# A nanobody against a Weissella phage tail assembly chaperone

The surface this nanobody covers on its target, a tail assembly chaperone from a Weissella phage, is mostly helical, with some adjoining loop. It mixes methionines and aromatic side chains with charged residues.

Target sequence: MNIKVEQLAKKPFEVKGSVKNLKKTYIFQKEMAQMETLTEDNQGIEVFDAMADMIEKLIDYIDTMLHLTDKQREALEDLEQQEVINIAQYIAMKIMGMDDADIKKALSGEEESDEGLVTPEAE

Starting nanobody: QVQLQESGGGLVQAGGSLRLSCAASGSDVSFYITTWYRQAPGKQREWVATMFVNGFTDYASSVEGRFTLSRDNAKNTVYLQMNSLKPEDTAVYYCNLWQIGRNYWGQGTQVTVSS

The predicted pose of the binder on its target:
């Protein structure tokens, strides 16, 4: 499948929907969900350590799945946190078999629209 | 926005069964990773089972073979079928819908398993 991340490259990244990539994605999502649960149950320094670990895991997941060069990883680390989150989630949802229209709907939250306007905006 | 309502808890004898429901509104439940957690008094919240967006499921070893996740997209609901219940399964069960940076919880439903 082709995964377009214009912040890192002009050409789409080719990523296989392989069992290997599925397993990496299951592990990533499970770890992220569990780390988020930890931050809700804990206080103080443990919360900050968990947040730093979550950011590191986001970047490592994207790097691993897209096979980034060092230059591309540096560019990824220079993006805003929400942008990194959106990239990681987009990759994960593509690997899980969602199409771009459904991913856009899922990432944008609740929208009230019956007009069928589904053209994604590119940046 | 997204709201979750758990139901199906109650009092049951050991060896019995219950089915918990997690009904979502405000978004499509199939867009999220759905996880059941449970918390007994004085204990940390414990992971029970997860359904991934593609429908794959994973279970804690303590419940594997006894608990089964399923999803009904038409009702926008995820179910936890709990069989062969043990007193150790007594807890408040929480449904969680998760995406990275978006985390939604229900209020919980009490499950009490008597010996």
């Amino acid at each position: 499948m082709n995964i377009k991340v214009e912040q890192l490259a002009k050409k789409p990244f080719e990523v296989k929907g392989s069992v290997k990539n599925l397993k990496k994605t299951y592990i990533f999502q499970k770890e992220m969900a569990q780390m988020e649960t930890l931050t809700e149950d804990n206080q103080g320094i443990e919360v900050f350590d968990a947040m730093a670990d979550m950011i590191e895991k986001l970047i490592d997941y994207i790097d691993t799945m897209l096979h980034l060069t060092d230059k591309q990883r540096e560019a990824l680390e220079d993006l805003e946190q929400q942008e990194v989150i959106n990239i990681a989630q987009y990759i994960a949802m593509k690997i899980m078999g969602m199409d771009d229209a459904d991913i856009k709907k899922a990432l944008s939250g609740e929208e009230e629209s019956d007009e069928g306007l589904v053209t994604p905006e590119a940046e | 926005q997204v709201q979750l309502q758990e139901s199906g808890g109650g009092l049951v004898q050991a060896g019995g069964s219950l089915r918990l429901s997690c009904a979502a509104s405000g978004s499509d439940v199939s867009f999220y990773i759905t996880t059941w957690y449970r918390q007994a008094p004085g204990k940390q919240r414990e992971w029970v089972a997860t359904m991934f967006v593609n429908g794959f499921t994973d279970y804690a070893s303590s419940v594997e073979g006894r608990f089964t996740l399923s999803r009904d997209n038409a009702k926008n609901t995820v179910y936890l079928q709990m069989n062969s219940l043990k007193p150790e399964d007594t807890a408040v069960y929480y449904c969680n819908l998760w995406q990275i940076g978006r985390n939604y919880w229900g209020q919980g439903t009490q499950v009490t398993v008597s010996s």

All structures and binding outcomes here are computational estimates, and none has been measured. Residues are numbered sequentially along each chain, without an antibody numbering scheme. Each step makes substitutions in the reference, the best design so far, which is initially the starting nanobody.

## Step 1. F31→E/I33→H/R102→E/N103→R

In the binder's CDR1, F31 lies against target M98, D102, K105 and A106, and I33 against target Q29. In CDR3, R102 hydrogen-bonds to the backbone of target A106 and L107, and N103 to target E40. The predicted verdict on replacing all four is a large loss.

E31 forms a salt bridge with target K105, H33 hydrogen-bonds to target Q29, and R103 pairs with target E36 and E40. However, the ring at 31 and the backbone bonds from 102 are gone, and E102 sits near the like-charged target E110. These costs may outweigh the new polar contacts.

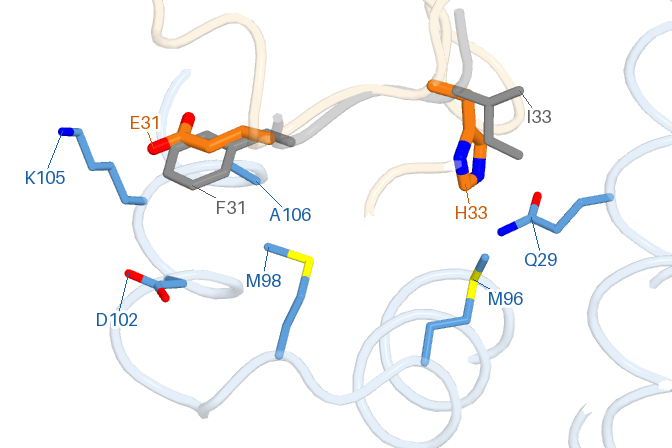
F31→E and I33→H near target Q29, M98, K105 and A106, with old side chains gray, new ones orange and target residues blue. Here and below, any dashes link polar atoms that lie close in one sampled model; the text counts only contacts that most of the models share.

## Step 2. S27→V

S27, in CDR1, only grazes target E110. The valine variant is predicted to associate about as readily as the reference. V27 makes the same glancing contact, so its hydrophobic side chain probably finds little to bury.

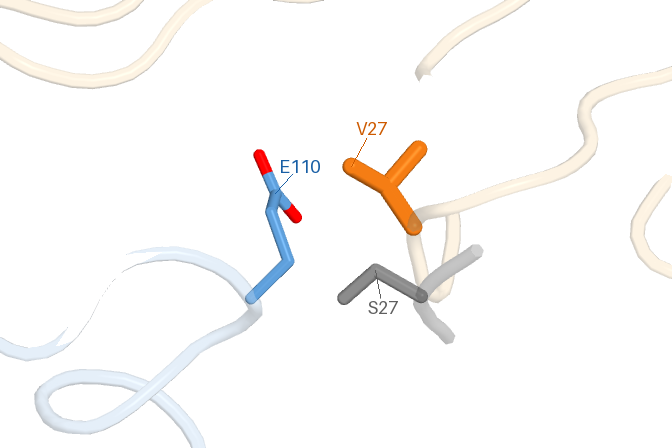
S27→V, shown with target E110.

## Step 3. G26→T

G26, also in CDR1, has no lasting contact with the target. With threonine here, predicted binding is essentially untouched. T26 stays clear of the interface too. Framework residue Y37 loses its hold on target T37, which suggests that this contact is dispensable.

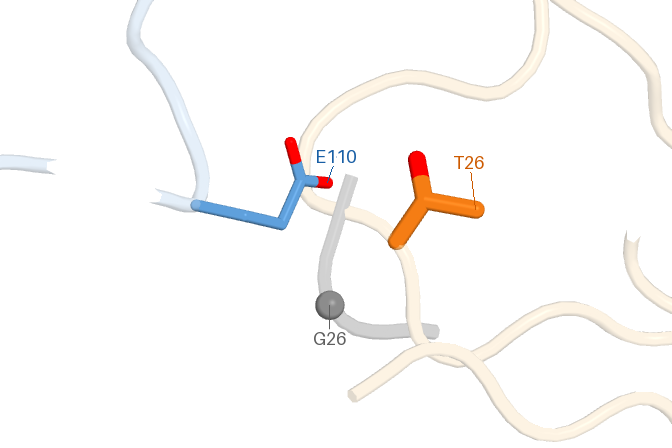
G26→T, shown with target E110.

## Step 4. G26→F/F52→G/R102→F/N103→D

Binder G26 is free of the target, while F52 in CDR2 rests on target Y26 and Q29. R102 and N103 hydrogen-bond to the target backbone and target E40, respectively. Together, the substitutions give a much worse predicted binder.

No reliable bound structure emerges. Removing the ring at 52 and placing an aspartate near target E40 are both plausible causes.

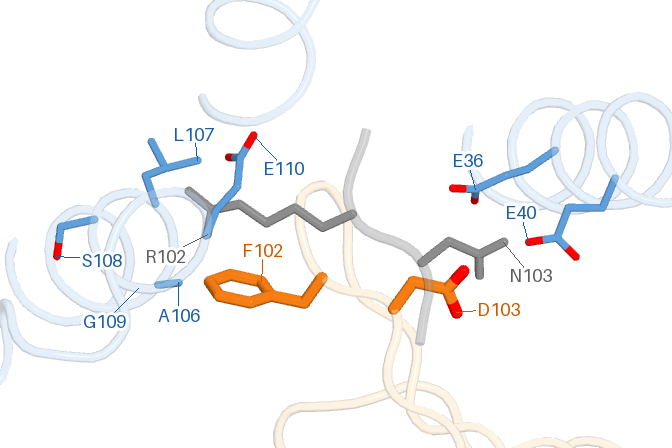
R102→F and N103→D near target E36, E40, A106, L107 and E110.

## Step 5. R102→M

Binder R102 leans on target L107 and hydrogen-bonds to the backbone there and at A106. Compared with the reference, the methionine variant shows a loss of predicted affinity.

M102 keeps the contact with L107 but cannot donate side-chain hydrogen bonds. Arginine's polar tip, as well as its length, therefore seems to matter.

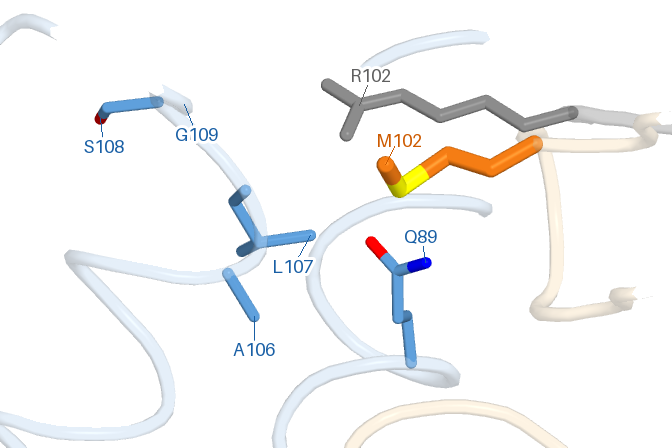
R102→M near target Q89, A106 and L107.

## Step 6. F31→G

The ring of binder F31 covers target M98, D102, K105 and A106. For glycine, the computed verdict is a loss.

G31 merely brushes target M93 and A106. This single substitution suggests that the ring earns its place by burying the methionine and the nonpolar parts of its neighbours.

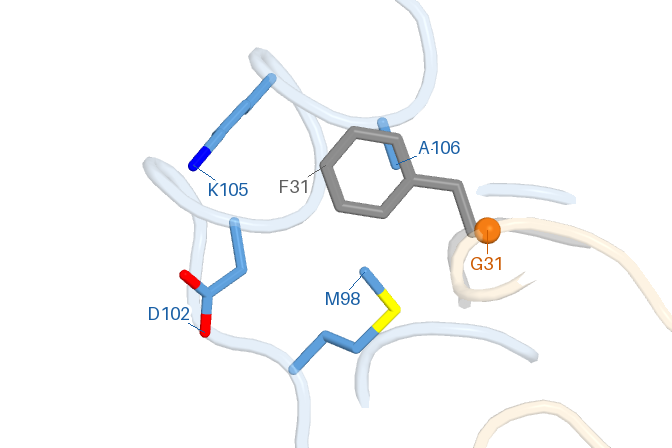
F31→G near target M98, D102, K105 and A106.

## Step 7. G101→A

G101, in CDR3, lightly touches target E36. The alanine variant is expected to associate about as readily as the reference.

A101 reaches target I85, and its backbone hydrogen-bonds to E36. A methyl group apparently fits, without net benefit, and the starting design remains the reference.

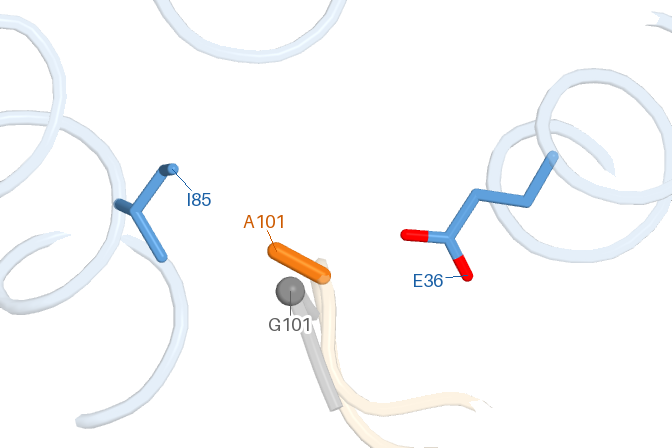
G101→A near target E36 and I85.

## Step 8. G26→H/N54→F/G101→R

Binder G26 makes no stable contact and G101 skims target E36. N54, in CDR2, hydrogen-bonds to target Y26 and touches target M96. These substitutions would probably compromise binding severely.

The variant cannot be placed on the target with confidence. Phenylalanine lacks asparagine's hydrogen-bonding group, and arginine may crowd position 101, but the effects cannot be separated.

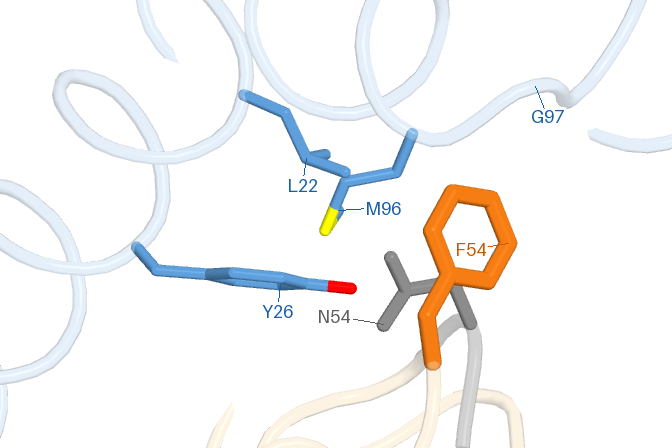
N54→F near target L22, Y26 and M96.

## Step 9. V53→A

V53, in CDR2, nestles against target M96 and M98. Alanine brings no appreciable change in predicted binding.

A53 retains only a faint contact with M98, so valine's extra packing seems to contribute little.

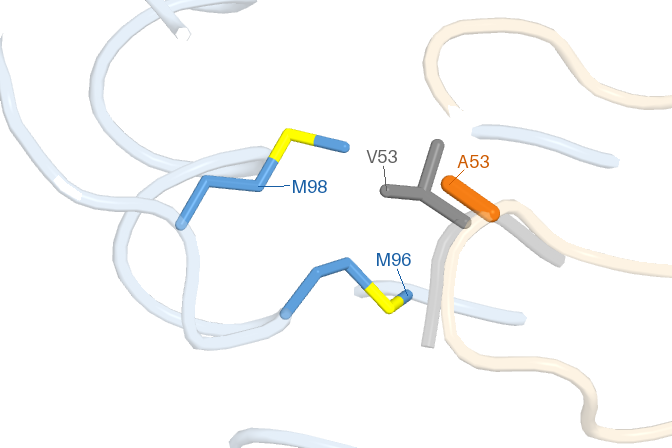
V53→A near target M96 and M98.

## Step 10. D28→K

D28, in CDR1, has no persistent partner on the target. Compared with the reference, the lysine variant shows a gain in predicted affinity, and it becomes the new reference.

K28 has no persistent partner either, so its contacts do not explain the gain. Elsewhere, binder Q99 acquires a hydrogen bond to the backbone of target A106. The charge reversal may suit this acidic target at longer range.

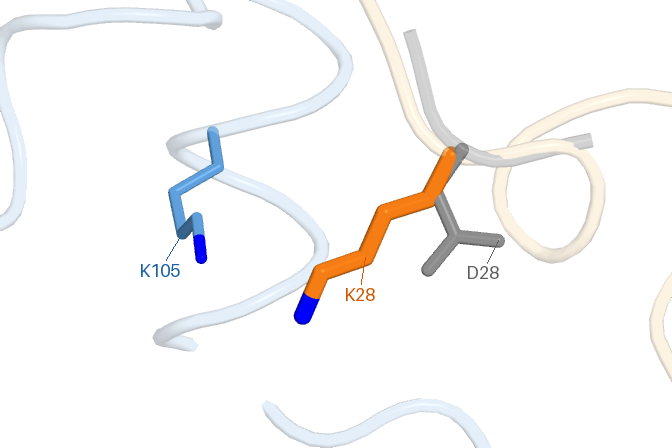
D28→K, shown with target K105.

## Step 11. G101→I

In the new reference, the backbone of binder G101 hydrogen-bonds to target E36. The predicted verdict on isoleucine is a large loss.

I101 keeps that bond and meets target I85, as alanine does, but binder Q99 loses its bond to target A106. Since alanine is tolerated, the likely problem is a bulky, branched side chain straining the loop.

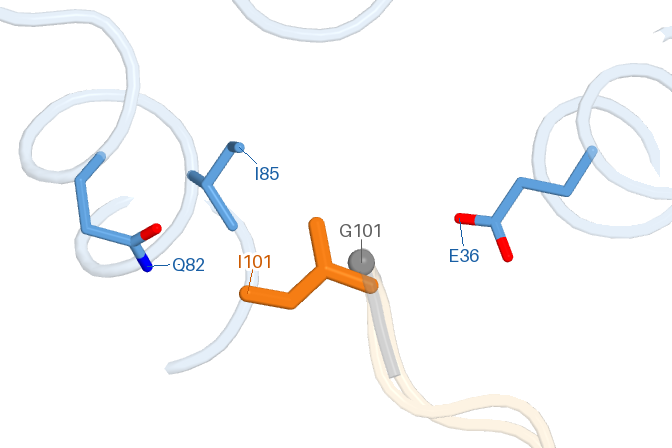
G101→I near target E36, Q82 and I85.

## Step 12. F31→D/V53→I/D58→S/I100→V

Binder F31 and V53 both touch target M98, and D58 in CDR2 forms a salt bridge with target K30. I100, in CDR3, sits among target F28, L58, I85 and Q89. This variant is predicted to associate far less readily than the reference.

Of the old contacts, D31 keeps only target A106 and V100 only target I85, while S58 gives up the salt bridge. I53 adds target M96, but three sites weakened at once probably overwhelm that addition.

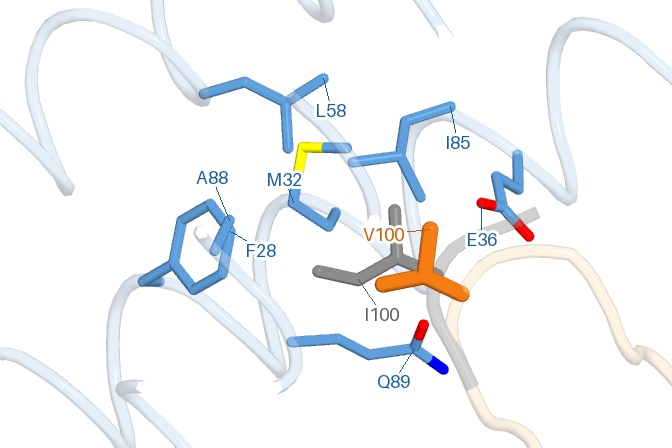
I100→V among target F28, L58, I85, A88 and Q89.

## Step 13. G26→E/F31→Y/Y104→H

Binder G26 grazes target E112, F31 occupies its patch around target M98, and Y104 in CDR3 has no regular contact. These substitutions would probably improve binding, and all three pass into the reference.

Y31 preserves ring packing on target M98, K105 and A106, H104 hydrogen-bonds to target E110, and E26 has no stable partner. Binder R102 loses its bond to target A106. Keeping the ring while adding a polar contact may explain the gain, though no substitution can be credited alone.

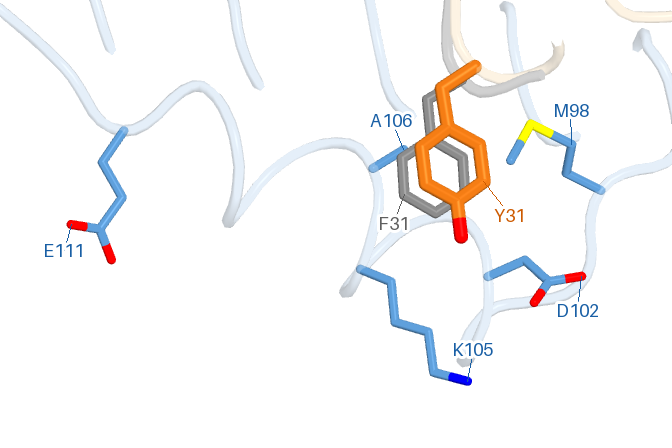
F31→Y near target M98, D102, K105 and A106.

## Step 14. Y32→W/N54→E/R102→W/N103→R

Binder Y32, in CDR1, hydrogen-bonds to target E110, which R102 now also touches. N54 and N103 hydrogen-bond to target Y26 and E40, respectively. The result of replacing them is a far worse binder, as modelled.

No dependable complex is obtained. Three hydrogen-bonding side chains change together and two bulky tryptophans arrive, so the cause remains uncertain.

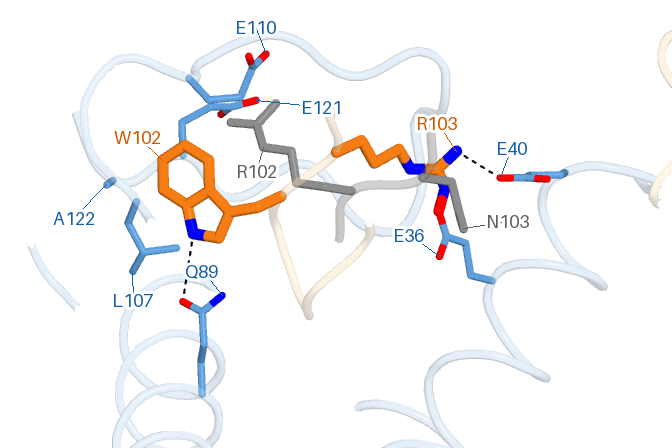
R102→W and N103→R near target E36, E40, L107 and E110.

## Step 15. Y31→K/F56→L/R102→T

Binder Y31 covers target M98, K105 and A106, F56 in CDR2 rests on target Y26, and R102 lies against target E110. Compared with the reference, this variant shows a large loss of predicted affinity.

Its position on the target is unresolved. The loss of two rings and an arginine could be responsible, as could a lysine placed near target K105.

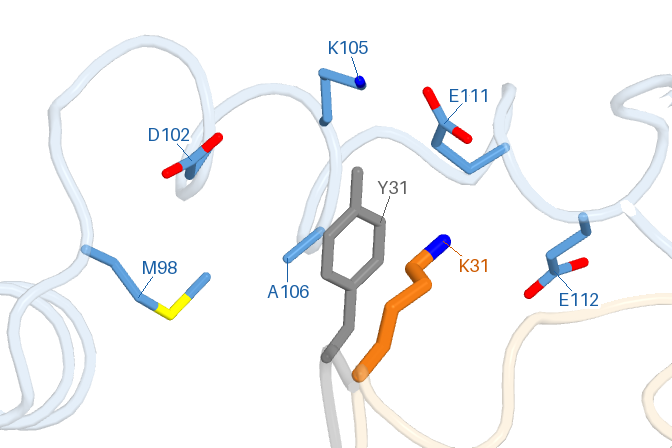
Y31→K near target M98, D102, K105 and A106.

## Step 16. V29→I/I33→T/W98→R/N103→S

Binder V29, in CDR1, makes no sustained contact, and I33 touches target Q29. In CDR3, W98 spans target Q29, M32, A33 and E36, hydrogen-bonding to the last, and N103 bonds to target E40. The computed verdict is a gain, and all four substitutions are carried forward.

R98 forms salt bridges with target E36 and E40, hydrogen-bonds to target T37 and still touches target A33. T33 and S103 make only marginal contacts, and I29 has no stable one. Charge pairing by R98 is the likeliest benefit, although it is not tested alone. R103 reaches the same glutamates in step 1, so such pairing does not guarantee a gain.

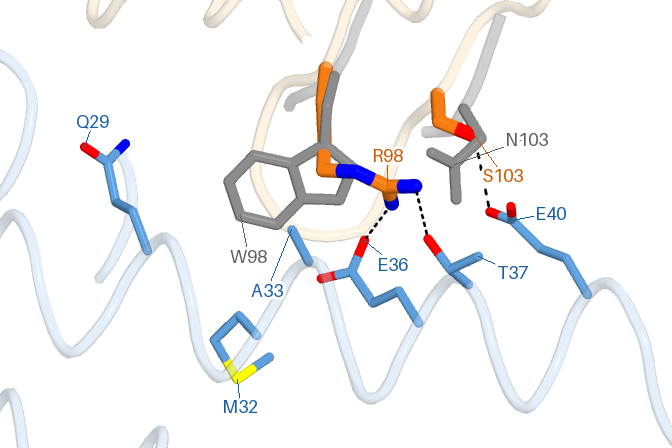
W98→R and N103→S near target Q29, A33, E36, T37 and E40.

## Step 17. F52→Y

Binder F52 now lies among target Y26, Q29, K30 and M96. The tyrosine variant is predicted to associate much less readily than the reference, which is retained.

Y52 loses contact with target K30. Binder T33 gains a hydrogen bond to target Q29, and R98 loses its bond to target T37. These modest shifts do not fully explain the outcome, but the added hydroxyl may be hard to accommodate in a snug site.

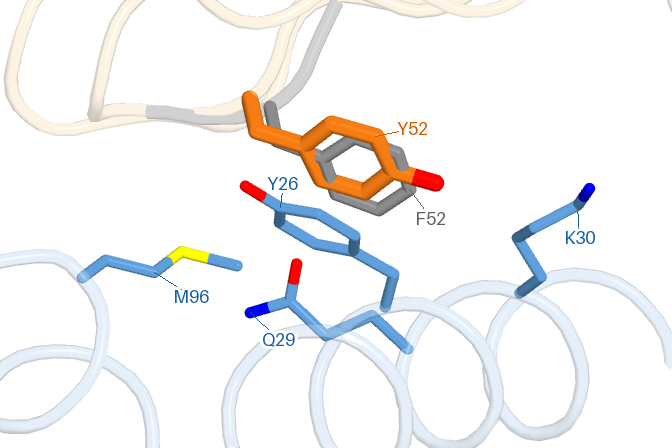
F52→Y among target Y26, Q29, K30 and M96.

## What the target wants

The best design is that of step 16, which also carries the substitutions of steps 10 and 13. It is predicted to bind far better than the starting nanobody, through a confidently modelled interface.

Final nanobody: QVQLQESGGGLVQAGGSLRLSCAASESKISYYTTTWYRQAPGKQREWVATMFVNGFTDYASSVEGRFTLSRDNAKNTVYLQMNSLKPEDTAVYYCNLRQIGRSHWGQGTQVTVSS

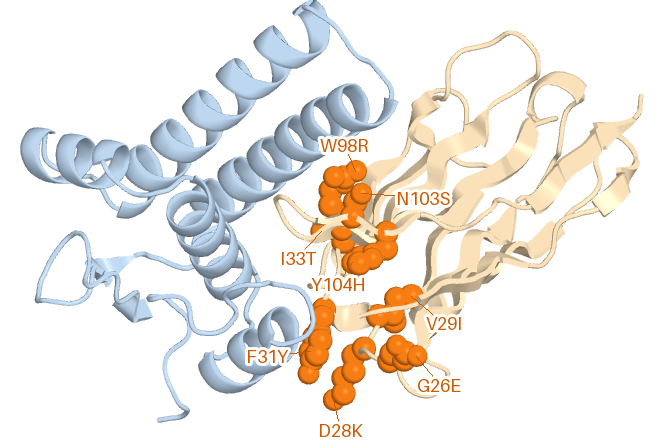
The whole final complex, with the target pale blue, the binder pale orange and side chains that differ from the start as orange spheres.

On the target's nonpolar patches, the predictions favor phenylalanine or tyrosine at binder position 31, over target M98, and phenylalanine specifically at 52, beside target Y26. The final design also keeps binder F56 on target Y26 and I100 against target F28, I85, A88 and Q89, though neither is tested alone.

Around the acidic residues, they favor positive charges and hydrogen-bond donors. Binder R98 pairs with target E36 and E40, framework R45 and W105 engage target D41 and E40, and Y32 bonds to target E110. Binder N54 and D58 complement target Y26 and K30. Lysine is preferred to aspartate at binder position 28, and arginine to methionine at 102, although neither holds a firm contact in the final complex.

Binder positions 26, 27 and 53 tolerate the modest single substitutions tried. The predictions argue against stripping the ring from 31, adding a hydroxyl at 52, or enlarging 101 from glycine or alanine to isoleucine, and they give no support to disturbing several established contacts without supplying good replacements.